The target is a bacterial pyridoxamine 5'-phosphate oxidase family protein.

Target sequence: MTTWNPSKVELVTSEAALREVVEPPAPAIAAKGIAGIDELSRDFIAAARLFFLATTAADGSVDLSPRGDAAGSVLLFDDDRTLAFADRDGNRRLDSFRNILQHPRVGMLFVVPGVDHVLRVNGRATIVRSAPFFAEFAARGVEPRWR

Starting binder sequence: GSTTVNFSYDGFPSVTLTLFEEDGSWYIYLEFDPSDDSDSFESEEEYEEALLNLADMLDTMYEAFESDDYEVDAYLYEEDGKFYILLEIRDR

Predicted complex (target, then binder):
């Protein structure tokens, strides 16, 4: 598990700042769950290759955006509540970022091949420009990248 | 077994996700219903943008499972004003 140290996290807090991010790495999303993430849920997330990220636009509408990467691409932190992932949505990545900046509440729905149920994690998201945990993305080969 | 999750919201489109297994394959099935809310396509440009977004979603889902471990077939189609994504996933 990765250490969550909020004092060492550089955030993107405005759309203007978001537009200034043009150099690698691309930003990541860190989500803090409303409820704790128990061991069974951690195992499910670790096995997942796909999840859907639900965010809310300014007009109240919900955007649903799939996120797919190799198993283990979602970082789980030692506070048993926080997870982080790269966001590489091509043309639609800015919509999710803009939504989070305005309404940080998010929903995540994880799917595992061969399993007939889903795992839901609801929480609050922030957009991370840089943090020590980006080294873990690199170690796993899942660095945030622009498309 | 089968699990169905519905994402209903004040926006377009309404989304239903169904997971099921049949004949040794595992399936992810999505139904997108634009008529479920007050909004509908107002122009050909809106329709075309929706299709491009669905195609991008399909590509993302395909790439999430395509690997040395899994064989994946992916389909996007329209029927009766609704859009569907179907992934068939099976062990290699």
């Amino acid at each position: 598990m990765t250490t969550w140290n909020p004092s060492k996290v550089e955030l993107v807090t405005s759309e203007a700042a978001l537009r200034e991010v043009v150099e690698p790495p691309a930003p990541a999303i860190a989500a803090k769950g409303i409820a704790g993430i128990d061991e069974l849920s951690r195992d499910f997330i670790a096995a997942a290759r796909l999840f859907f990220l639900a965010t809310t636009a300014a007009d109240g509408s919900v955007d649903l955006s799939p996120r797919g990467d190799a198993a283990g691409s979602v970082l789980l932190f030692d506070d048993d509540r926080t997870l982080a992932f790269a966001d590489r949505d091509g043309n639609r990545r800015l919509d999710s970022f803009r939504n989070i900046l305005q309404h940080p509440r998010v929903g995540m729905l994880f799917v595992v091949p061969g399993v007939d149920h889903v795992l839901r994690v609801n929480g609050r998201a922030t957009i991370v420009r840089s943090a020590p945990f980006f080294a873990e993305f690199a170690a796993r080969g899942v660095e945030p990248r622009w498309r | 077994g089968s699990t169905t999750v519905n994402f209903s919201y004040d926006g377009f489109p309404s989304v239903t996700l169904t997971l099921f297994e049949e004949d040794g394959s595992w399936y992810i099935y999505l139904e997108f219903d634009p008529s479920d809310d007050s909004d509908s396509f107002e122009s050909e440009e809106e329709y075309e943008e929706a299709l491009l977004n669905l195609a991008d979603m399909l590509d993302t889902m395909y790439e999430a499972f395509e690997s040395d471990d899994y064989e994946v077939d992916a389909y996007l189609y329209e029927e009766d004003g609704k859009f569907y994504i179907l992934l068939e996933i099976r062990d290699r």

All structures and effects on binding described here come from computational prediction, not laboratory measurement.

The first design combines N53D and F65L and is a better predicted binder than the start. Binder N53 only grazes target R92, whereas D53 forms a salt bridge with it and a hydrogen bond to N91. In the same helix, L65 keeps the phenylalanine's packing against target L50 and P113 but releases R49. The charge pairing is a plausible source of the gain, though neither change is tested alone. This design becomes the current lead.

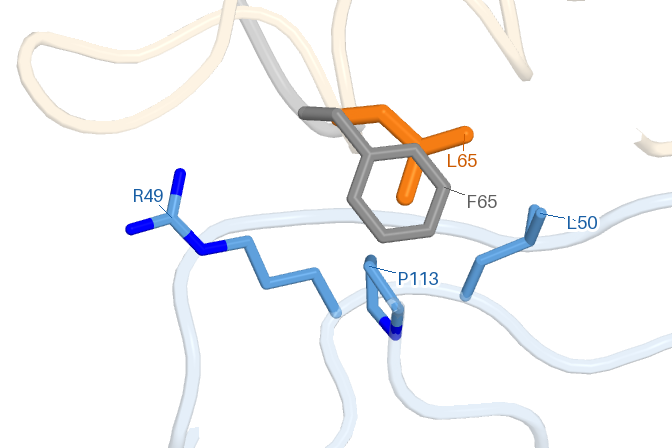
F65L beside target R49, L50 and P113, with the old side chain in gray, the new one in orange and target residues in blue. The close-ups each come from a single predicted structure, whose polar contacts are dashed; the discussion ignores those that don't recur across predictions.

W26F with M57F is predicted to be neutral. The smaller ring at strand position 26 keeps target V111, P113 and G114 but loses V112, while helical F57 adds target F52 to the methionine's contact with P66. Gain and loss may cancel, and the current lead stays.

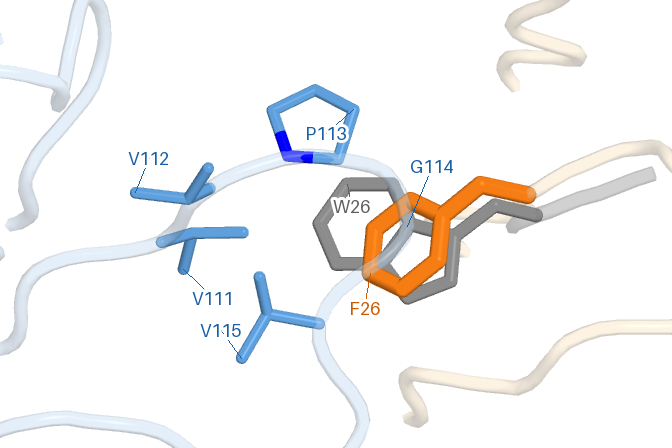
W26F near target V111 through V115.

L17T with D59S is predicted to be strongly deleterious, and no reliable pose emerges. Binder L17 packs from its strand against target F52, while D59 has no stable contact. A short, polar threonine probably covers that aromatic surface poorly, although the loss of the aspartate may also matter.

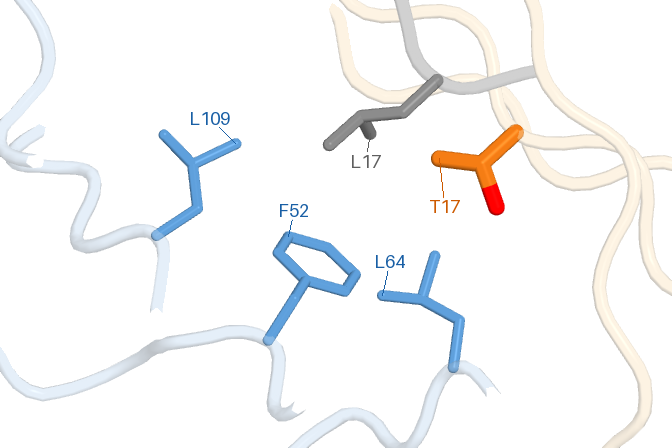
L17T with target F52, L64 and L109.

Pairing D10E with L17K also gives a much poorer predicted binder. Loop residue D10 forms a backbone hydrogen bond with target V62; E10 loses it and lies near the like charge of target D95. K17 gives up the packing on F52. Both charge repulsion and lost hydrophobic contact are likely costs.

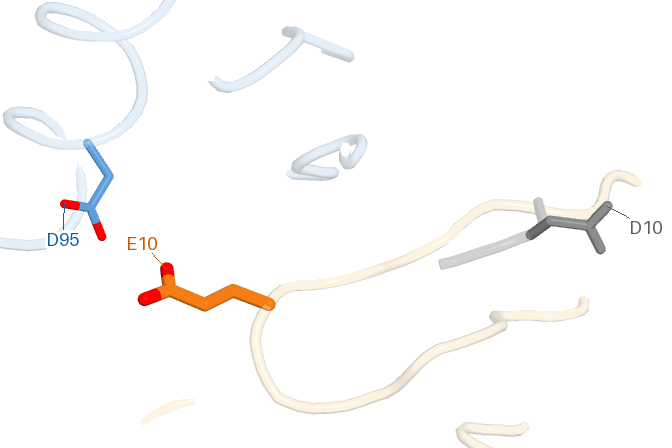
D10E near target D95, with the old binder overlaid on the new pose.

The design carrying D53H and D59Q is a poorer predicted binder. H53 packs against and hydrogen-bonds to target R93, but surrenders the aspartate's bonds to N91 and R92. Since position 59 has no stable contact in either form, the lost salt bridge is the likelier cause.

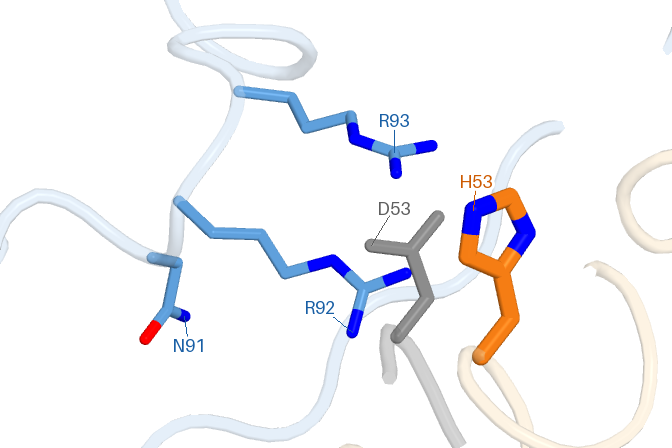
D53H with target N91, R92 and R93.

For W26M with I89F, the predicted effect is strongly deleterious. The tryptophan lies across target V111 through G114, whereas methionine merely brushes G114 and V115. Strand position 89 contacts target P113 with either side chain. A flexible chain seems a poor replacement for the broad ring, though the bulk of F89 could contribute.

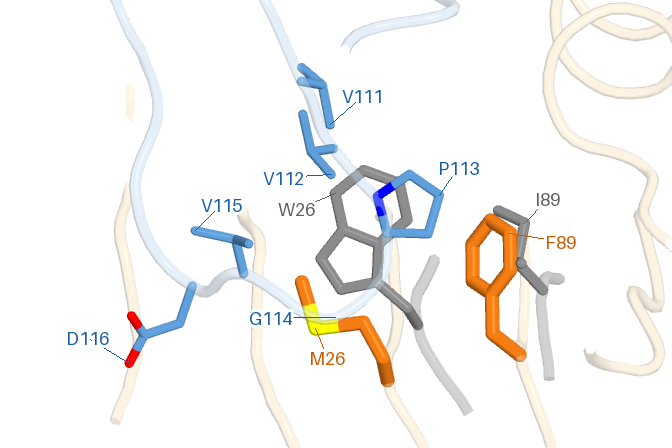
W26M and I89F beside target V111 through D116.

D10P with T60I is predicted to be beneficial. P10 preserves the backbone hydrogen bond to target V62 and adds packing against it, perhaps also stiffening the loop. In the helix, I60 loses the threonine's contact with target R67 but presents a wholly nonpolar side chain to P66. Both changes suit hydrophobic partners, and both are carried into the new current lead, in which binder W26 no longer packs on target V112.

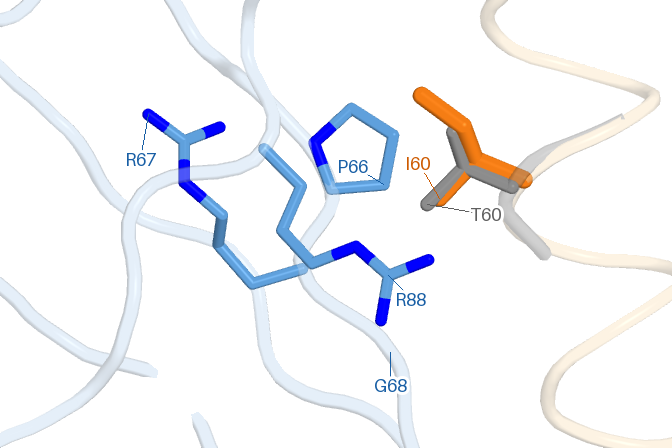
T60I with target P66, R67, G68 and R88.

Repeated on this background, W26F with M57F yields a poorer predicted binder. F57 reaches target F52 and L64 as well as P66, but F26 slips off V111 to lie on P113, G114 and V115. Losing V111, which the same pair retained earlier, may explain the different result.

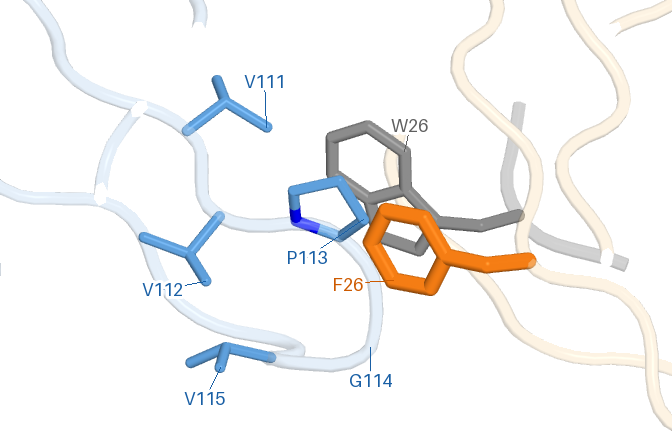
W26F against target V111 through V115.

E21N with M57F leaves predicted binding essentially unchanged. On its strand, N21 gains a hydrogen bond to the backbone of target G114, where the glutamate had no stable contact, and F57 again spans F52, L64 and P66. The pose shifts and other contacts are traded, so the additions bring no net benefit. The current lead is retained.

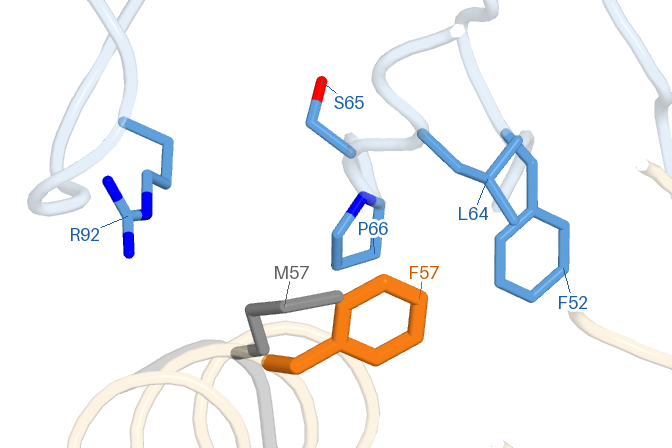
M57F with target F52, L64, S65, P66 and R92.

Y9H with A64G makes a far poorer predicted binder. Strand residue Y9 covers target A54, V62 and L64; histidine keeps only L64, despite hydrogen-bonding to its backbone, and binder P10 loses its backbone bond to V62. Binder A64 packs on target L50 and G68, whereas glycine scarcely reaches the surface. Reduced packing and glycine's tendency to loosen helices may both contribute.

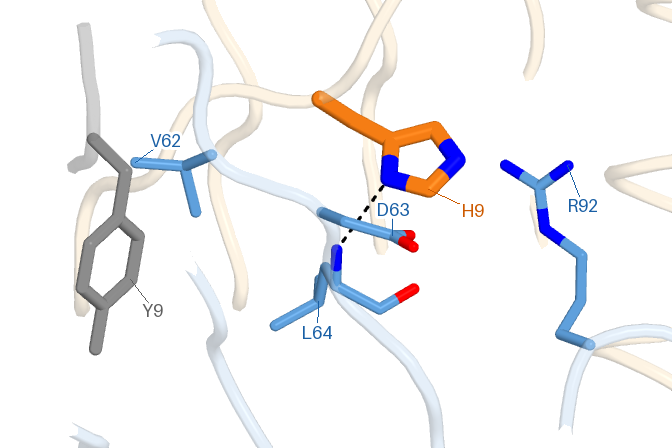
Y9H with target V62, D63, L64 and R92, the old binder overlaid on the new pose.

W26F combined with D69E is predicted to be deleterious. The longer acid in the binder's loop makes a salt bridge to target R49 that D69 lacks in the current lead, and F26 contacts V111, P113, G114 and V115. These contacts do not explain the decline, and they show that keeping V111 is not sufficient.

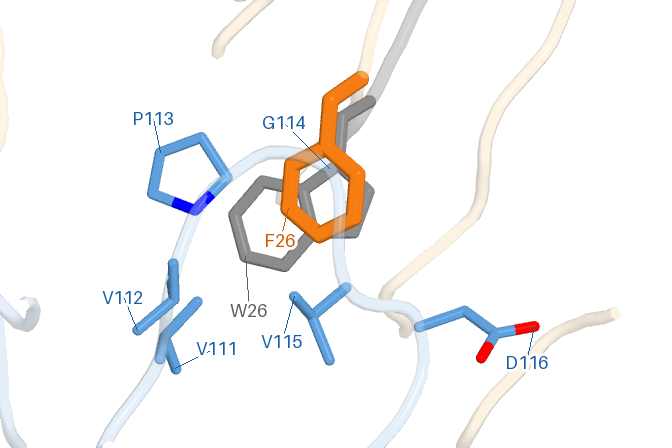
W26F alongside target V111 through D116.

A much poorer predicted binder results from L19F with I28T. The original strand residues touch the target only lightly, L19 at V111 and V118, and I28 at L50 and F52. F19 instead packs on target G114 through D116, and T28 hydrogen-bonds to the G114 backbone. The pose shifts, detaching binder P10 from V62 and W26 from V111, which suggests that the new contacts displace more valuable ones.

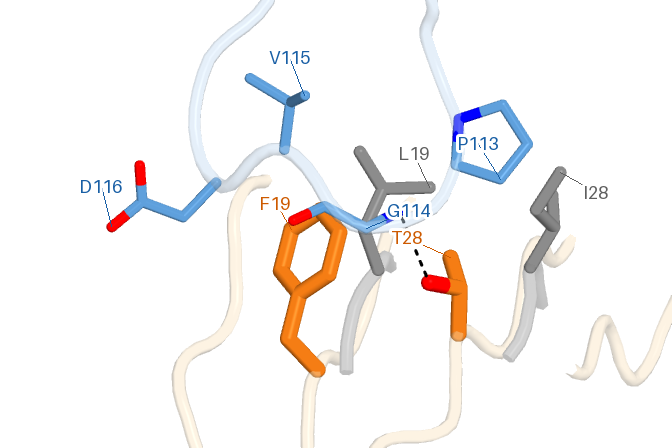
L19F and I28T near target P113 through D116, with the old binder overlaid on the new pose.

W26N with D56S is deleterious in the prediction. Asparagine contacts only target G114, abandoning V111 and P113, and the pose moves. Helical S56 just grazes target N91, where D56 had no stable contact. The loss of the large nonpolar ring is the more probable cause.

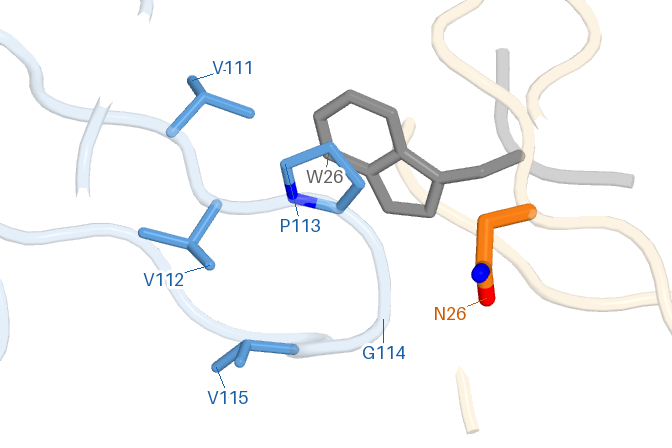
W26N with target V111 through V115.

F12D with L19A is predicted to be highly deleterious. Loop residue F12 loses its faint contact with target S61, and A19 brushes V118 but no longer V111. Such small contact losses hardly explain the outcome; these hydrophobic residues may instead support the binder's own fold.

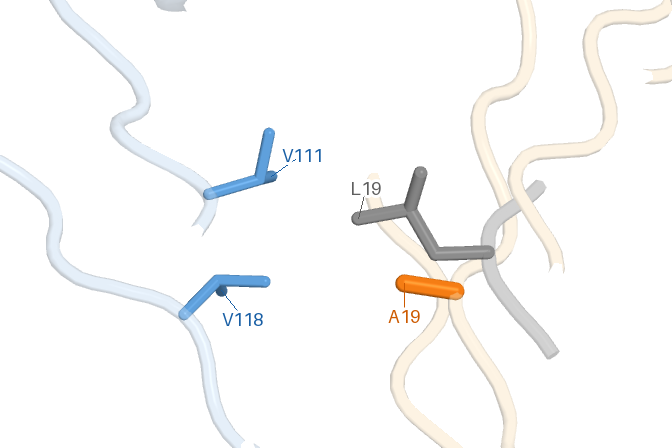
L19A with target V111 and V118.

The T3Y and D56N design is a poorer predicted binder. At strand position 3, tyrosine packs on target V118 instead of D116, and N56 gains a hydrogen bond to N91. The pose shifts, however, pulling binder F7 off target L109 and R120, and binder Y9 off V62. The larger side chain may disturb how this strand sits.

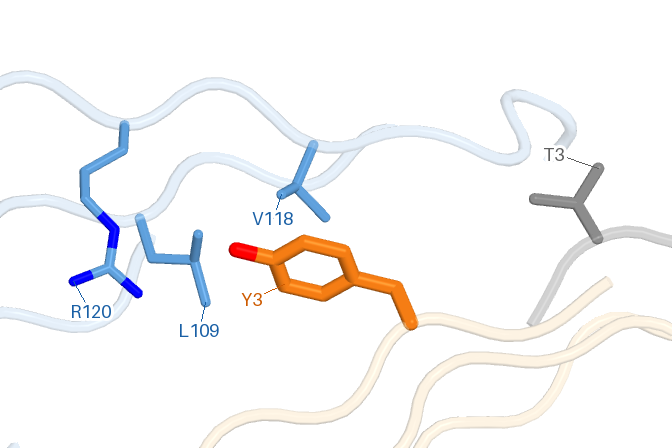
T3Y with target L109, V118 and R120, the old binder overlaid on the new pose.

L17N with W26I is strongly deleterious to predicted binding, and the model cannot place the binder with confidence. In the current lead, L17 packs on target F52 and L64, and W26 on V111 and P113. A polar amide and a smaller branched chain probably weaken both hydrophobic patches at once.

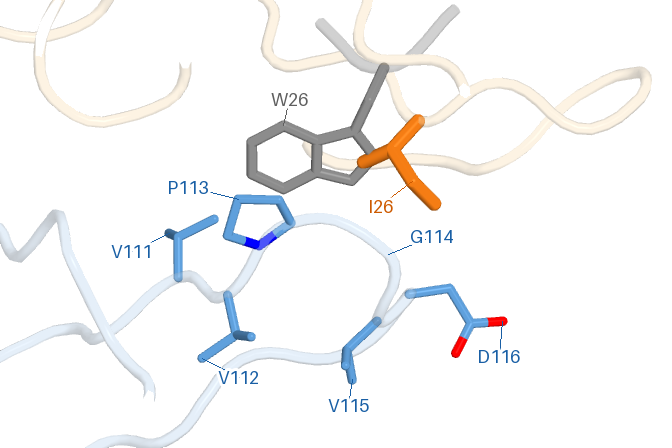
W26I with target V111 through D116.

M57Q with Y70V gives a far poorer predicted binder. Glutamine only skims target P66, on which the methionine packs. Strand residue Y70 both packs on target P113 and hydrogen-bonds to its backbone, while the short valine does neither. Either loss could account for the decline.

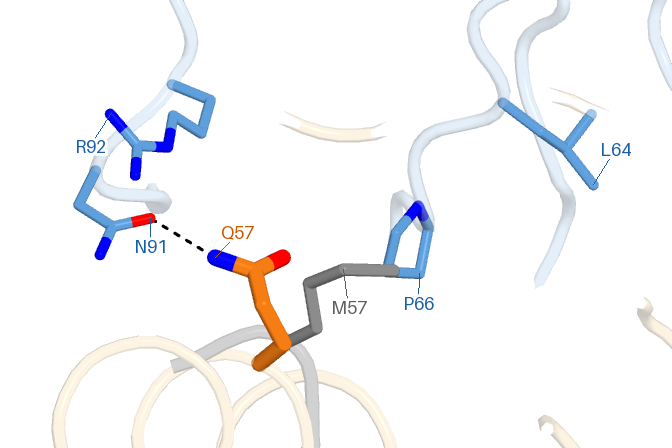
M57Q with target L64, P66, N91 and R92.

The best design overall carries D10P, N53D, T60I and F65L. It is a much better predicted binder than the start, with a confidently modelled interface.

Final sequence: GSTTVNFSYPGFPSVTLTLFEEDGSWYIYLEFDPSDDSDSFESEEEYEEALLDLADMLDIMYEALESDDYEVDAYLYEEDGKFYILLEIRDR

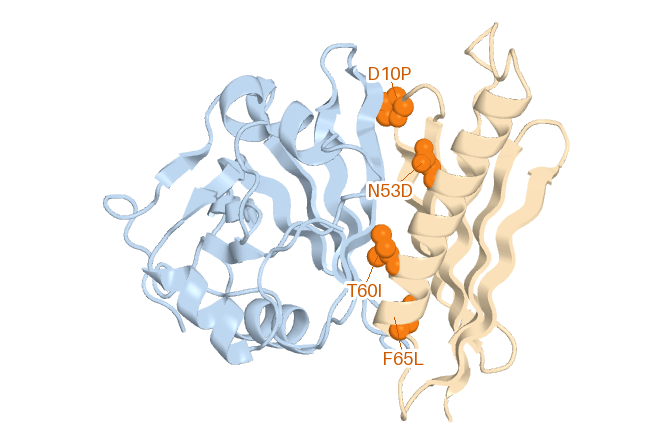
The whole final complex, with the target in pale blue, the binder in pale orange and side chains that differ from the start as orange spheres.

The predictions favor broad hydrophobic coverage of the target's strands and adjoining loops, although paired changes leave individual contributions uncertain. On the binder's strands, they favor aromatic F7 against target L109, V118 and R120, aromatic Y9 against A54, V62 and L64, and nonpolar L17 against F52 and L64. Binder P10 holds target V62 through both backbone and ring. Around target P113, they favor tryptophan at 26, tyrosine at 70, and aliphatic L65 and I89. In the helix, nonpolar M57, I60 and M61 cover target P66, and A64 fits against L50 and G68. An acid at 53 also appears favorable, although its salt bridge to R92 is not among the final model's firm contacts.

The predictions disfavor designs with polar residues at binder positions 17 or 57, smaller side chains at 9, 26, 64 or 70, or glutamate at 10 near target D95. They also caution against replacing lightly contacting hydrophobic residues such as L19, and against adding bulk or hydrogen bonds at the expense of established packing.